# Fitting a minibinder to a bacterial acylphosphatase

The site on this acylphosphatase from Gammaproteobacteria posed a mixed chemical problem. A glycine-rich loop offered exposed backbone, arginines flanked it with positive charge, and an adjoining helix presented tyrosine rings. A binder had to accommodate polar and nonpolar surfaces side by side.

Target sequence: MSKVCIIAWVYGRVQGVGFRYTTQYEAKRLGLTGYAKNLDDGSVEVVACGEEGQVEKLMQWLKSGGPRSARVERVLSEPHHPSGELTDFRIR

Starting minibinder, 87 residues: QKFKFSKSEAREFLREFEKIVKNPEDDDDDAVYFFALVVENSSVSIAEKALSLKEKLVNIYKKRGSKRIAELEKVLAEAREKLRKKQ

Backbone model:
């Protein structure tokens, strides 16, 4: 029942291969808000907020590798406290 | 992973794709790959629309001199072939 937020960093061949869009698609299906953002080090930063079980489902989805064109090698995550309200799941 | 898109989801993607093509970000290769997933996993009519938008976007990146244009054109060619097989 509680709403949680997690920030994750996804490493591998994850930029420019459709990963952010497929993450957005899955997050919206799970009812989550947040974003997926390409970082300068080649990783994708994912913030996801919502029902704890649904956030966990998204984290497992990230670890399972996203689209066929991507190759996820590592996912790091931690609790997150967003500075503002996240009302959608955006591509940044 | 496998993707199954409902008709309403696919129509929403086409609306988003139209916005992307109208005001494309620099080298949004992610969009080109996602358009290909929509072509692969949608009905023929939706796949035709998605392919058309994908072609427009790849042409824009080609004119801009994208470093990945050969890869993007390969993704486009594969999407064309998959659509041909649906018909």
């Amino acid at each position: 029942m509680s709403k949680v937020c997690i920030i994750a960093w996804v490493y591998g061949r994850v930029q420019g291969v459709g990963f952010r869009y497929t993450t957005q698609y899955e997050a919206k299906r799970l009812g989550l808000t947040g974003y997926a953002k390409n970082l300068d080090d080649g990783s994708v930063e994912v913030v996801a907020c919502g029902e704890e079980g649904q956030v966990e489902k998204l984290m497992q989805w990230l670890k399972s590798g996203g689209p066929r064109s991507a190759r996820v090698e590592r996912v790091l995550s931690e609790p997150h406290h967003p500075s503002g309200e996240l009302t959608d799941f955006r591509i940044r | 992973q496998k993707f199954k898109f409902s008709k309403s989801e696919a129509r929403e993607f086409l609306r988003e794709f139209e916005k992307i093509v109208k005001n494309p970000e620099d080298d949004d290769d992610d969009a080109v790959y996602f358009f290909a997933l929509v072509v692969e996993n949608s009905s023929v009519s939706i796949a035709e629309k998605a392919l058309s938008l994908k072609e427009k976007l790849v042409n824009i990146y080609k004119k801009r001199g994208s470093k990945r244009i050969a890869e993007l054109e390969k993704v486009l060619a594969e999407a064309r072939e998959k659509l041909r097989k649906k018909q």

All structures and binding effects here came from prediction, and are plausible estimates rather than measurements. Each variant was built from and compared with the best design so far, called the reference. Residues belong to the binder unless marked as the target's.

## Glu9 to Ile, Phe13 to Gln and Arg68 to Tyr

Glu9 and Phe13, in the first helix, lay against target Tyr25, while loop residue Arg68 hydrogen-bonded to the backbone of target Gly16. The variant came out behind in the prediction and could not be placed reliably. Losing an aromatic contact or the hydrogen bond might have been responsible.

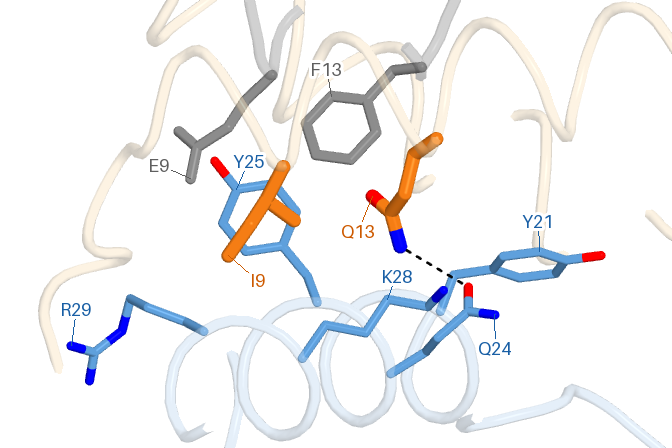
Glu9 to Ile and Phe13 to Gln near target Tyr21, Gln24 and Tyr25, with old side chains gray, new ones orange and target residues blue. In every panel, a dashed line is a polar contact in that particular model; some don't hold up in repeat predictions, and the text doesn't count them.

## Lys4 to Trp

Lys4, in the N-terminal loop, hydrogen-bonded to target Tyr25 through its backbone. Tryptophan came out far behind in the prediction, with no dependable binding geometry. A backbone contact does not explain this, although the bulky ring may have disturbed the loop.

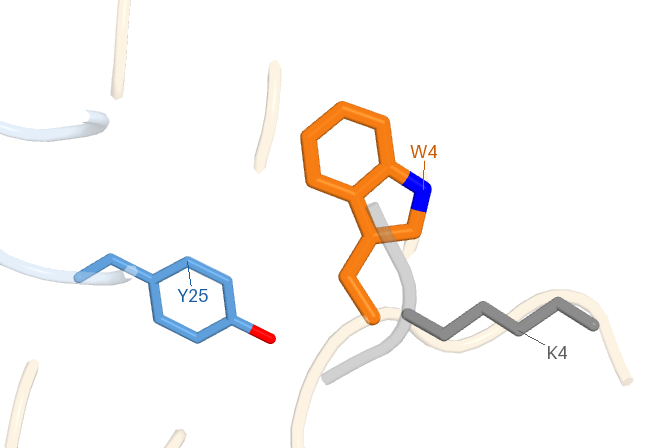
Lys4 to Trp near target Tyr25, with the variant laid onto the earlier design's pose.

## Ser6 to Thr and Glu78 to Tyr

Neither loop residue Ser6 nor Glu78, in the fourth helix, touched the target consistently. The pair came out ahead in the prediction and became the reference. Thr6 remained uninvolved, but Tyr78 lay against target Arg68 and hydrogen-bonded to it, as suits a ring bearing a hydroxyl. Asp27 also replaced Asp28 as a salt-bridge partner of target Arg20, so the gain may have had several sources.

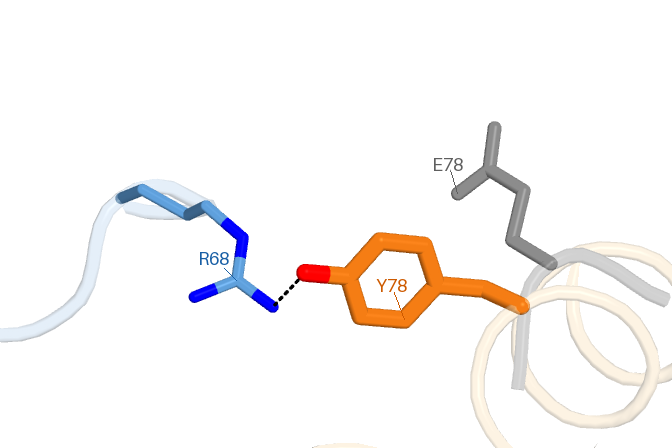
Glu78 to Tyr beside target Arg68.

## Phe3 to Tyr, Lys4 to Asn and Ala31 to Ile

Phe3 nestled among target Thr22, Tyr25, Trp61 and Pro67, Lys4 bonded to target Tyr25, and Ala31, in the second helix, met target Tyr21. In the prediction this variant came out behind. Ile31 preserved its contact, but Tyr3 retained only target Tyr25, which Asn4 merely grazed. A looser N-terminal loop was a plausible cause.

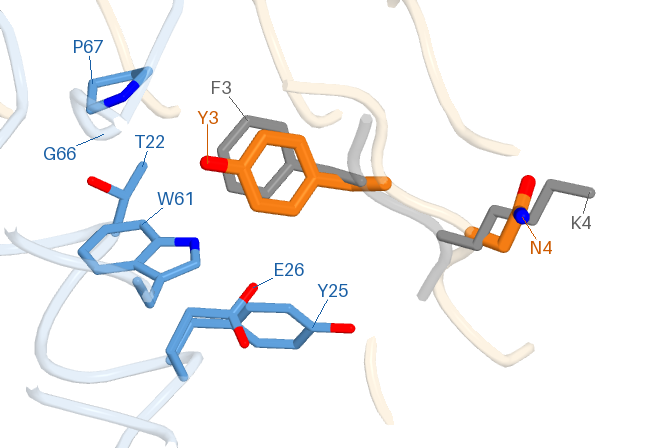
Phe3 to Tyr and Lys4 to Asn near target Thr22, Tyr25, Trp61 and Pro67.

## Lys4 to Asn, Phe13 to Tyr and Tyr33 to Phe

Lys4 and Phe13 both engaged target Tyr25, and Tyr33, in the second helix, covered target Gly16, Val17 and Ser69. The combination came out ahead in the prediction and was carried forward. The Asn4 backbone bonded to target Tyr25 and Arg29, while Tyr13 only brushed target Gln24 and Tyr25. Phe33 kept its predecessor's contacts, suggesting that the hydroxyl was dispensable, though no replacement could be credited individually.

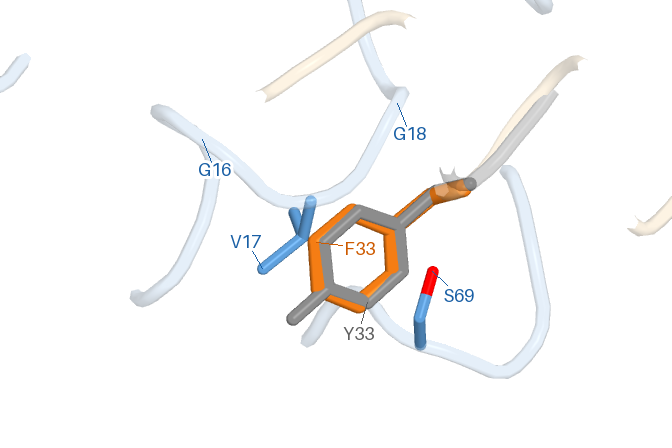
Tyr33 to Phe near target Gly16, Val17, Gly18 and Ser69.

## Ala31 to Ile

Ala31 rested on target Tyr21. Made alone, the replacement came out behind in the prediction. Ile31 touched the same ring, but Ile20 lost contact with it, suggesting that in this setting the larger side chain crowded its surroundings.

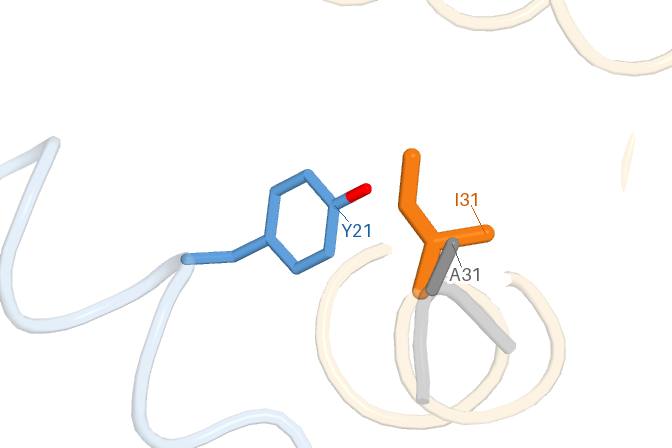
Ala31 to Ile beside target Tyr21.

## Arg68 to Leu

Arg68 lay against target Gly16 and hydrogen-bonded to its backbone. The prediction put leucine far behind. Leu68 scarcely reached the glycine and formed no hydrogen bond. Arginine's length and donor groups probably suited this exposed backbone, consistent with the earlier variant containing Tyr68.

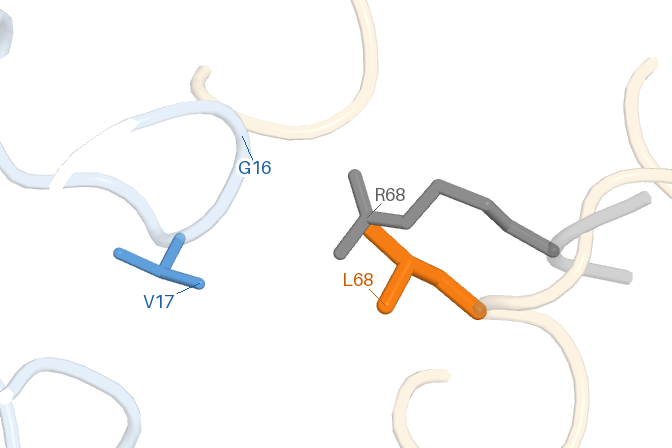
Arg68 to Leu near target Gly16 and Val17.

## Gln1 to Ser and Ala31 to Ile

Gln1 hydrogen-bonded to target Trp61 and Ser64 and touched target Gly66, while Ala31 met target Tyr21. This pair came out behind in the prediction. Ser1, perhaps too short, made no lasting contact. Ile31 still touched target Tyr21, but Ile20 lost that ring and Asp27 released target Arg20. Since Ile31 alone had been unfavorable, serine's share was unclear.

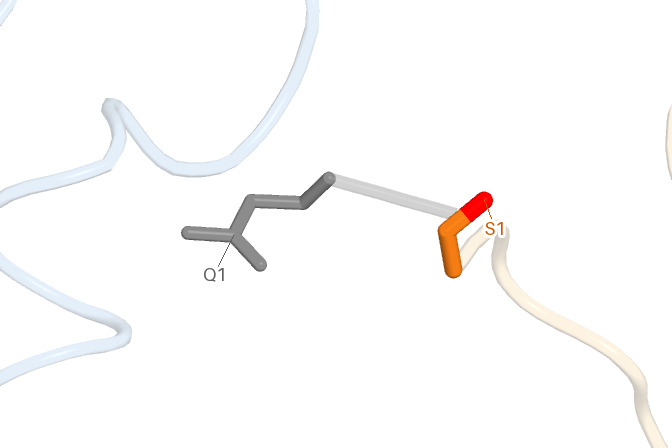
Gln1 to Ser, with the old binder laid onto the new pose and no target residue close enough to draw.

## Asp27 to Phe, Phe33 to Glu and Glu40 to Ile

Along the second helix, Asp27 and Glu40 formed salt bridges with target Arg20 and Arg68, respectively, and Phe33 covered target Gly16, Val17 and Ser69. The variant came out far behind in the prediction, its position on the target uncertain. Removing charge partners while putting a carboxylate against valine probably mismatched the surfaces.

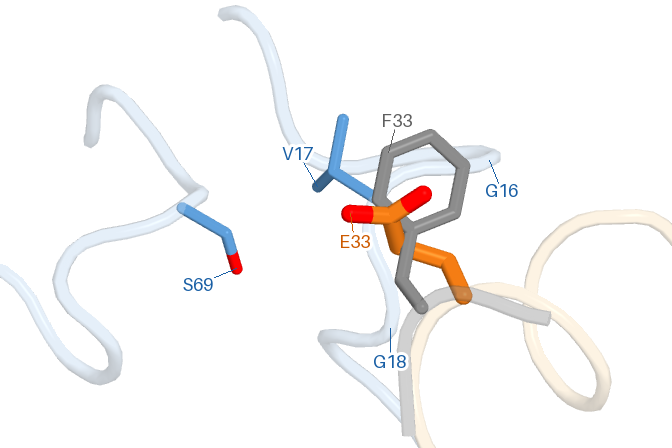
Phe33 to Glu near target Gly16, Val17, Gly18 and Ser69.

## Phe3 to Pro, Asp30 to Glu and Ala31 to Ile

Phe3 touched target Thr22, Tyr25 and Trp61, and Ala31 touched target Tyr21. Asp30, in the second helix, bonded to the backbone of target Gly18 and paired with target Arg20. These replacements came out far behind in the prediction, and no trustworthy arrangement emerged. Glutamate may have been too long for the loop despite preserving the charge, but losing the Phe3 ring could also have mattered.

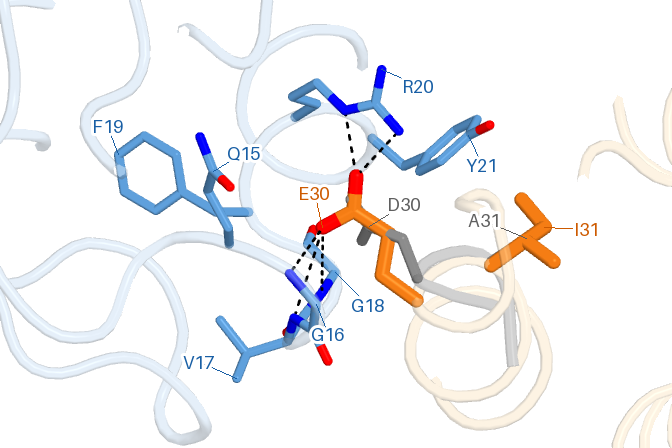
Asp30 to Glu and Ala31 to Ile beside the target segment from Gln15 to Tyr21.

## Asp29 to Val

Asp29, early in the second helix, had no persistent target contact in the reference. Valine came out ahead in the prediction and was kept. It settled against target Gly16, and Asp30 gained a hydrogen bond to that glycine's backbone, although Ile20 and Phe34 lost contact with target Tyr21 and Tyr25, respectively. A compact nonpolar group probably fitted the glycine better and eased repulsion among neighboring aspartates.

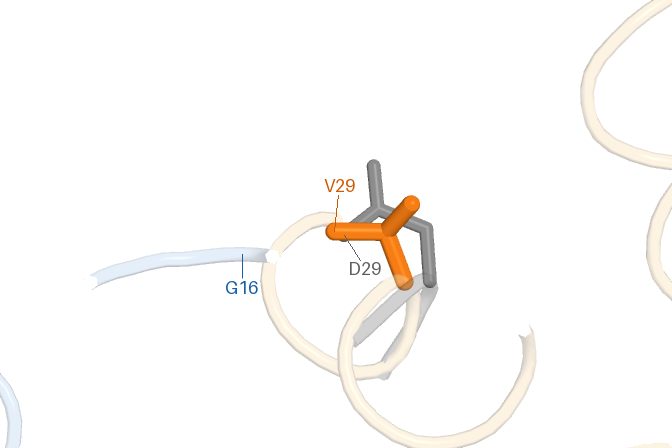
Asp29 to Val beside target Gly16.

## Phe3 to Tyr, Ala31 to Ile and Phe35 to Leu

Phe3 met target Thr22, Tyr25 and Trp61, Ala31 met target Tyr21, and Phe35, in the second helix, had no regular target partner. Together the replacements came out ahead in the prediction and formed the new reference. Tyr3 kept target Thr22 and Tyr25, Ile31 kept target Tyr21, and Leu35 remained uninvolved, while Gln1 lost some contacts. These changes did not explain the gain. Possibly Leu35 or the earlier Val29 let the helix accommodate isoleucine.

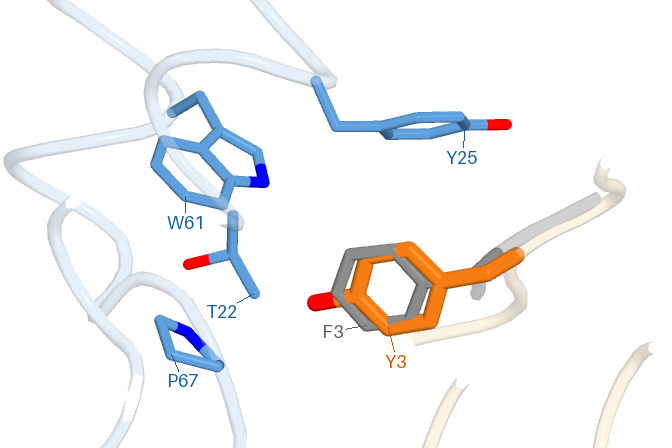
Phe3 to Tyr near target Thr22, Tyr25, Trp61 and Pro67.

## Ile60 to Val and Lys74 to Ser

Ile60 and Lys74, in the third and fourth helices, made no sustained contact with the target. The variant came out about level in the prediction, and the reference stood. Neither new residue engaged the target, which probably accounted for the indifference.

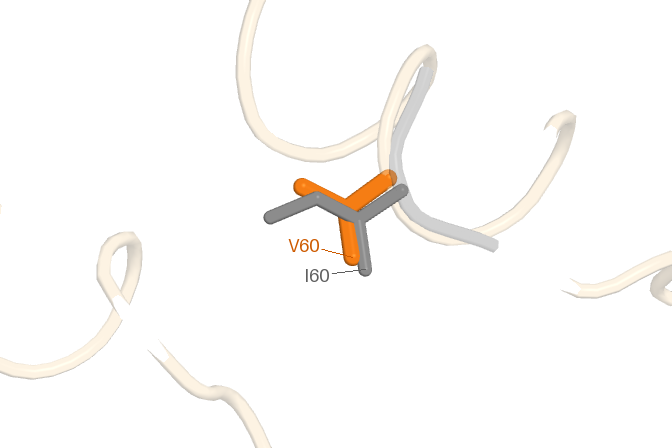
Ile60 to Val, with no target residue close enough to draw.

## Glu16 to Phe, Asp30 to Trp and Phe33 to Asp

Glu16, in the first helix, skimmed target Tyr21. Asp30 bonded to the backbone of target Gly16, Val17 and Gly18 and paired with target Arg20, while Phe33 covered target Gly16 and Val17. The prediction left this variant far behind, without a credible docking position. Putting a ring where backbone donors needed an acceptor, and a charge where a ring had fitted, probably inverted the required chemistry.

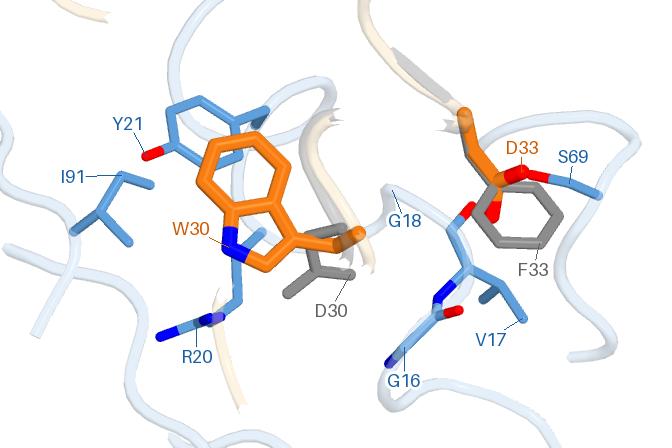
Asp30 to Trp and Phe33 to Asp near target Gly16, Val17, Gly18 and Arg20, with the variant laid onto the earlier design's pose.

## Val38 to Ile, Val39 to Ile and Lys54 to Leu

None of these residues, in the second and third helices, regularly touched the target. The variant came out ahead in the prediction and was adopted. The new side chains also stayed off the interface, but Phe34 regained target Tyr25. Improved packing within the binder was a possible indirect cause.

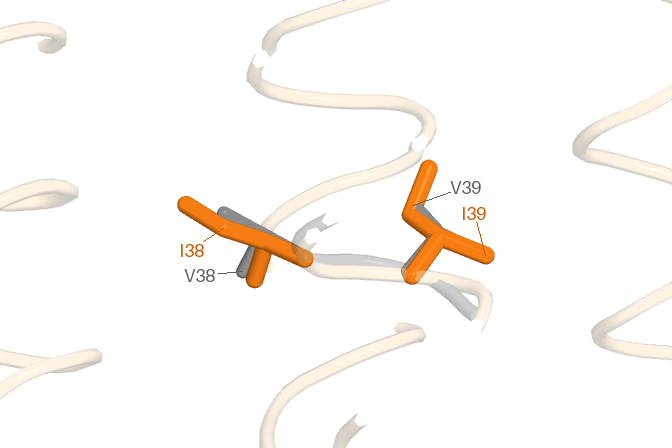
Val38 to Ile and Val39 to Ile, with no target residue close enough to draw.

## Phe34 to Met

Phe34, in the second helix, spanned target Tyr21, Thr22 and Tyr25. Methionine came out roughly even in the prediction, so phenylalanine stayed. Met34 touched only target Tyr21, suggesting that a flexible hydrophobic group there sufficed.

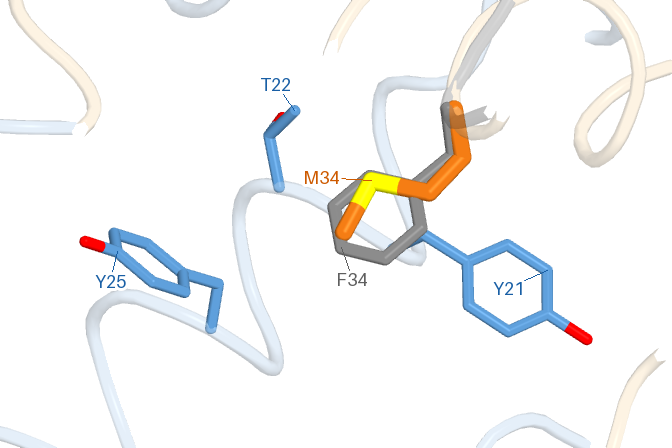
Phe34 to Met near target Tyr21, Thr22 and Tyr25.

## What the target asked of a binder

The best design was the reference that introduced Ile38, Ile39 and Leu54. It came out far ahead of the start in the prediction, with a confidently modelled interface.

Final sequence: QKYNFTKSEAREYLREFEKIVKNPEDDDVDIVFFLALIIENSSVSIAEKALSLLEKLVNIYKKRGSKRIAELEKVLAYAREKLRKKQ

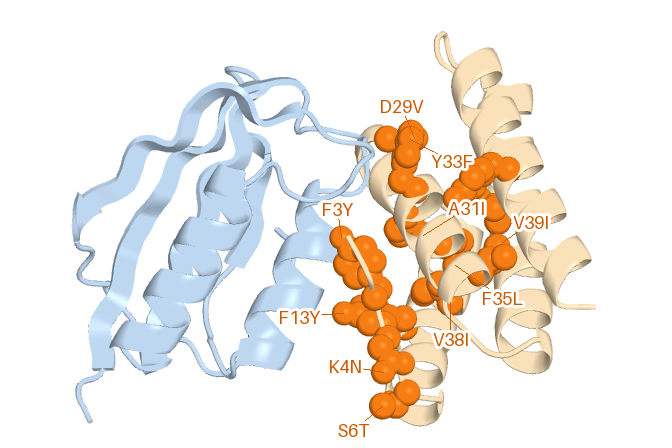
The final complex, with the target pale blue, the binder pale orange and side chains differing from the start as orange spheres.

The predictions favored polar groups aimed at the target's loop backbone. Asp30 finally accepted hydrogen bonds from target Val17, Gly18 and Phe19 and joined Asp27 in pairing with target Arg20. Arg68 bonded to target Gly16 despite the like charge of nearby target Arg13, which paired with Glu71.

Around these, the predictions favored nonpolar cover: Val29 and Phe33 over the loop, Phe17, Ile31 and Phe34 on target Tyr21, and rings at positions 3 and 5 on target Tyr25. Gln1 held target Trp61 at the edge. Methionine was tolerated at 34, whereas the value of isoleucine at 31 appeared to depend on context.

The clearest replacements to avoid were tryptophan at 4 and leucine at 68. Larger residues at 30, acids at 33 and removal of the acids at 27 and 40 also looked unfavorable in the predictions, although each was tested only in combination.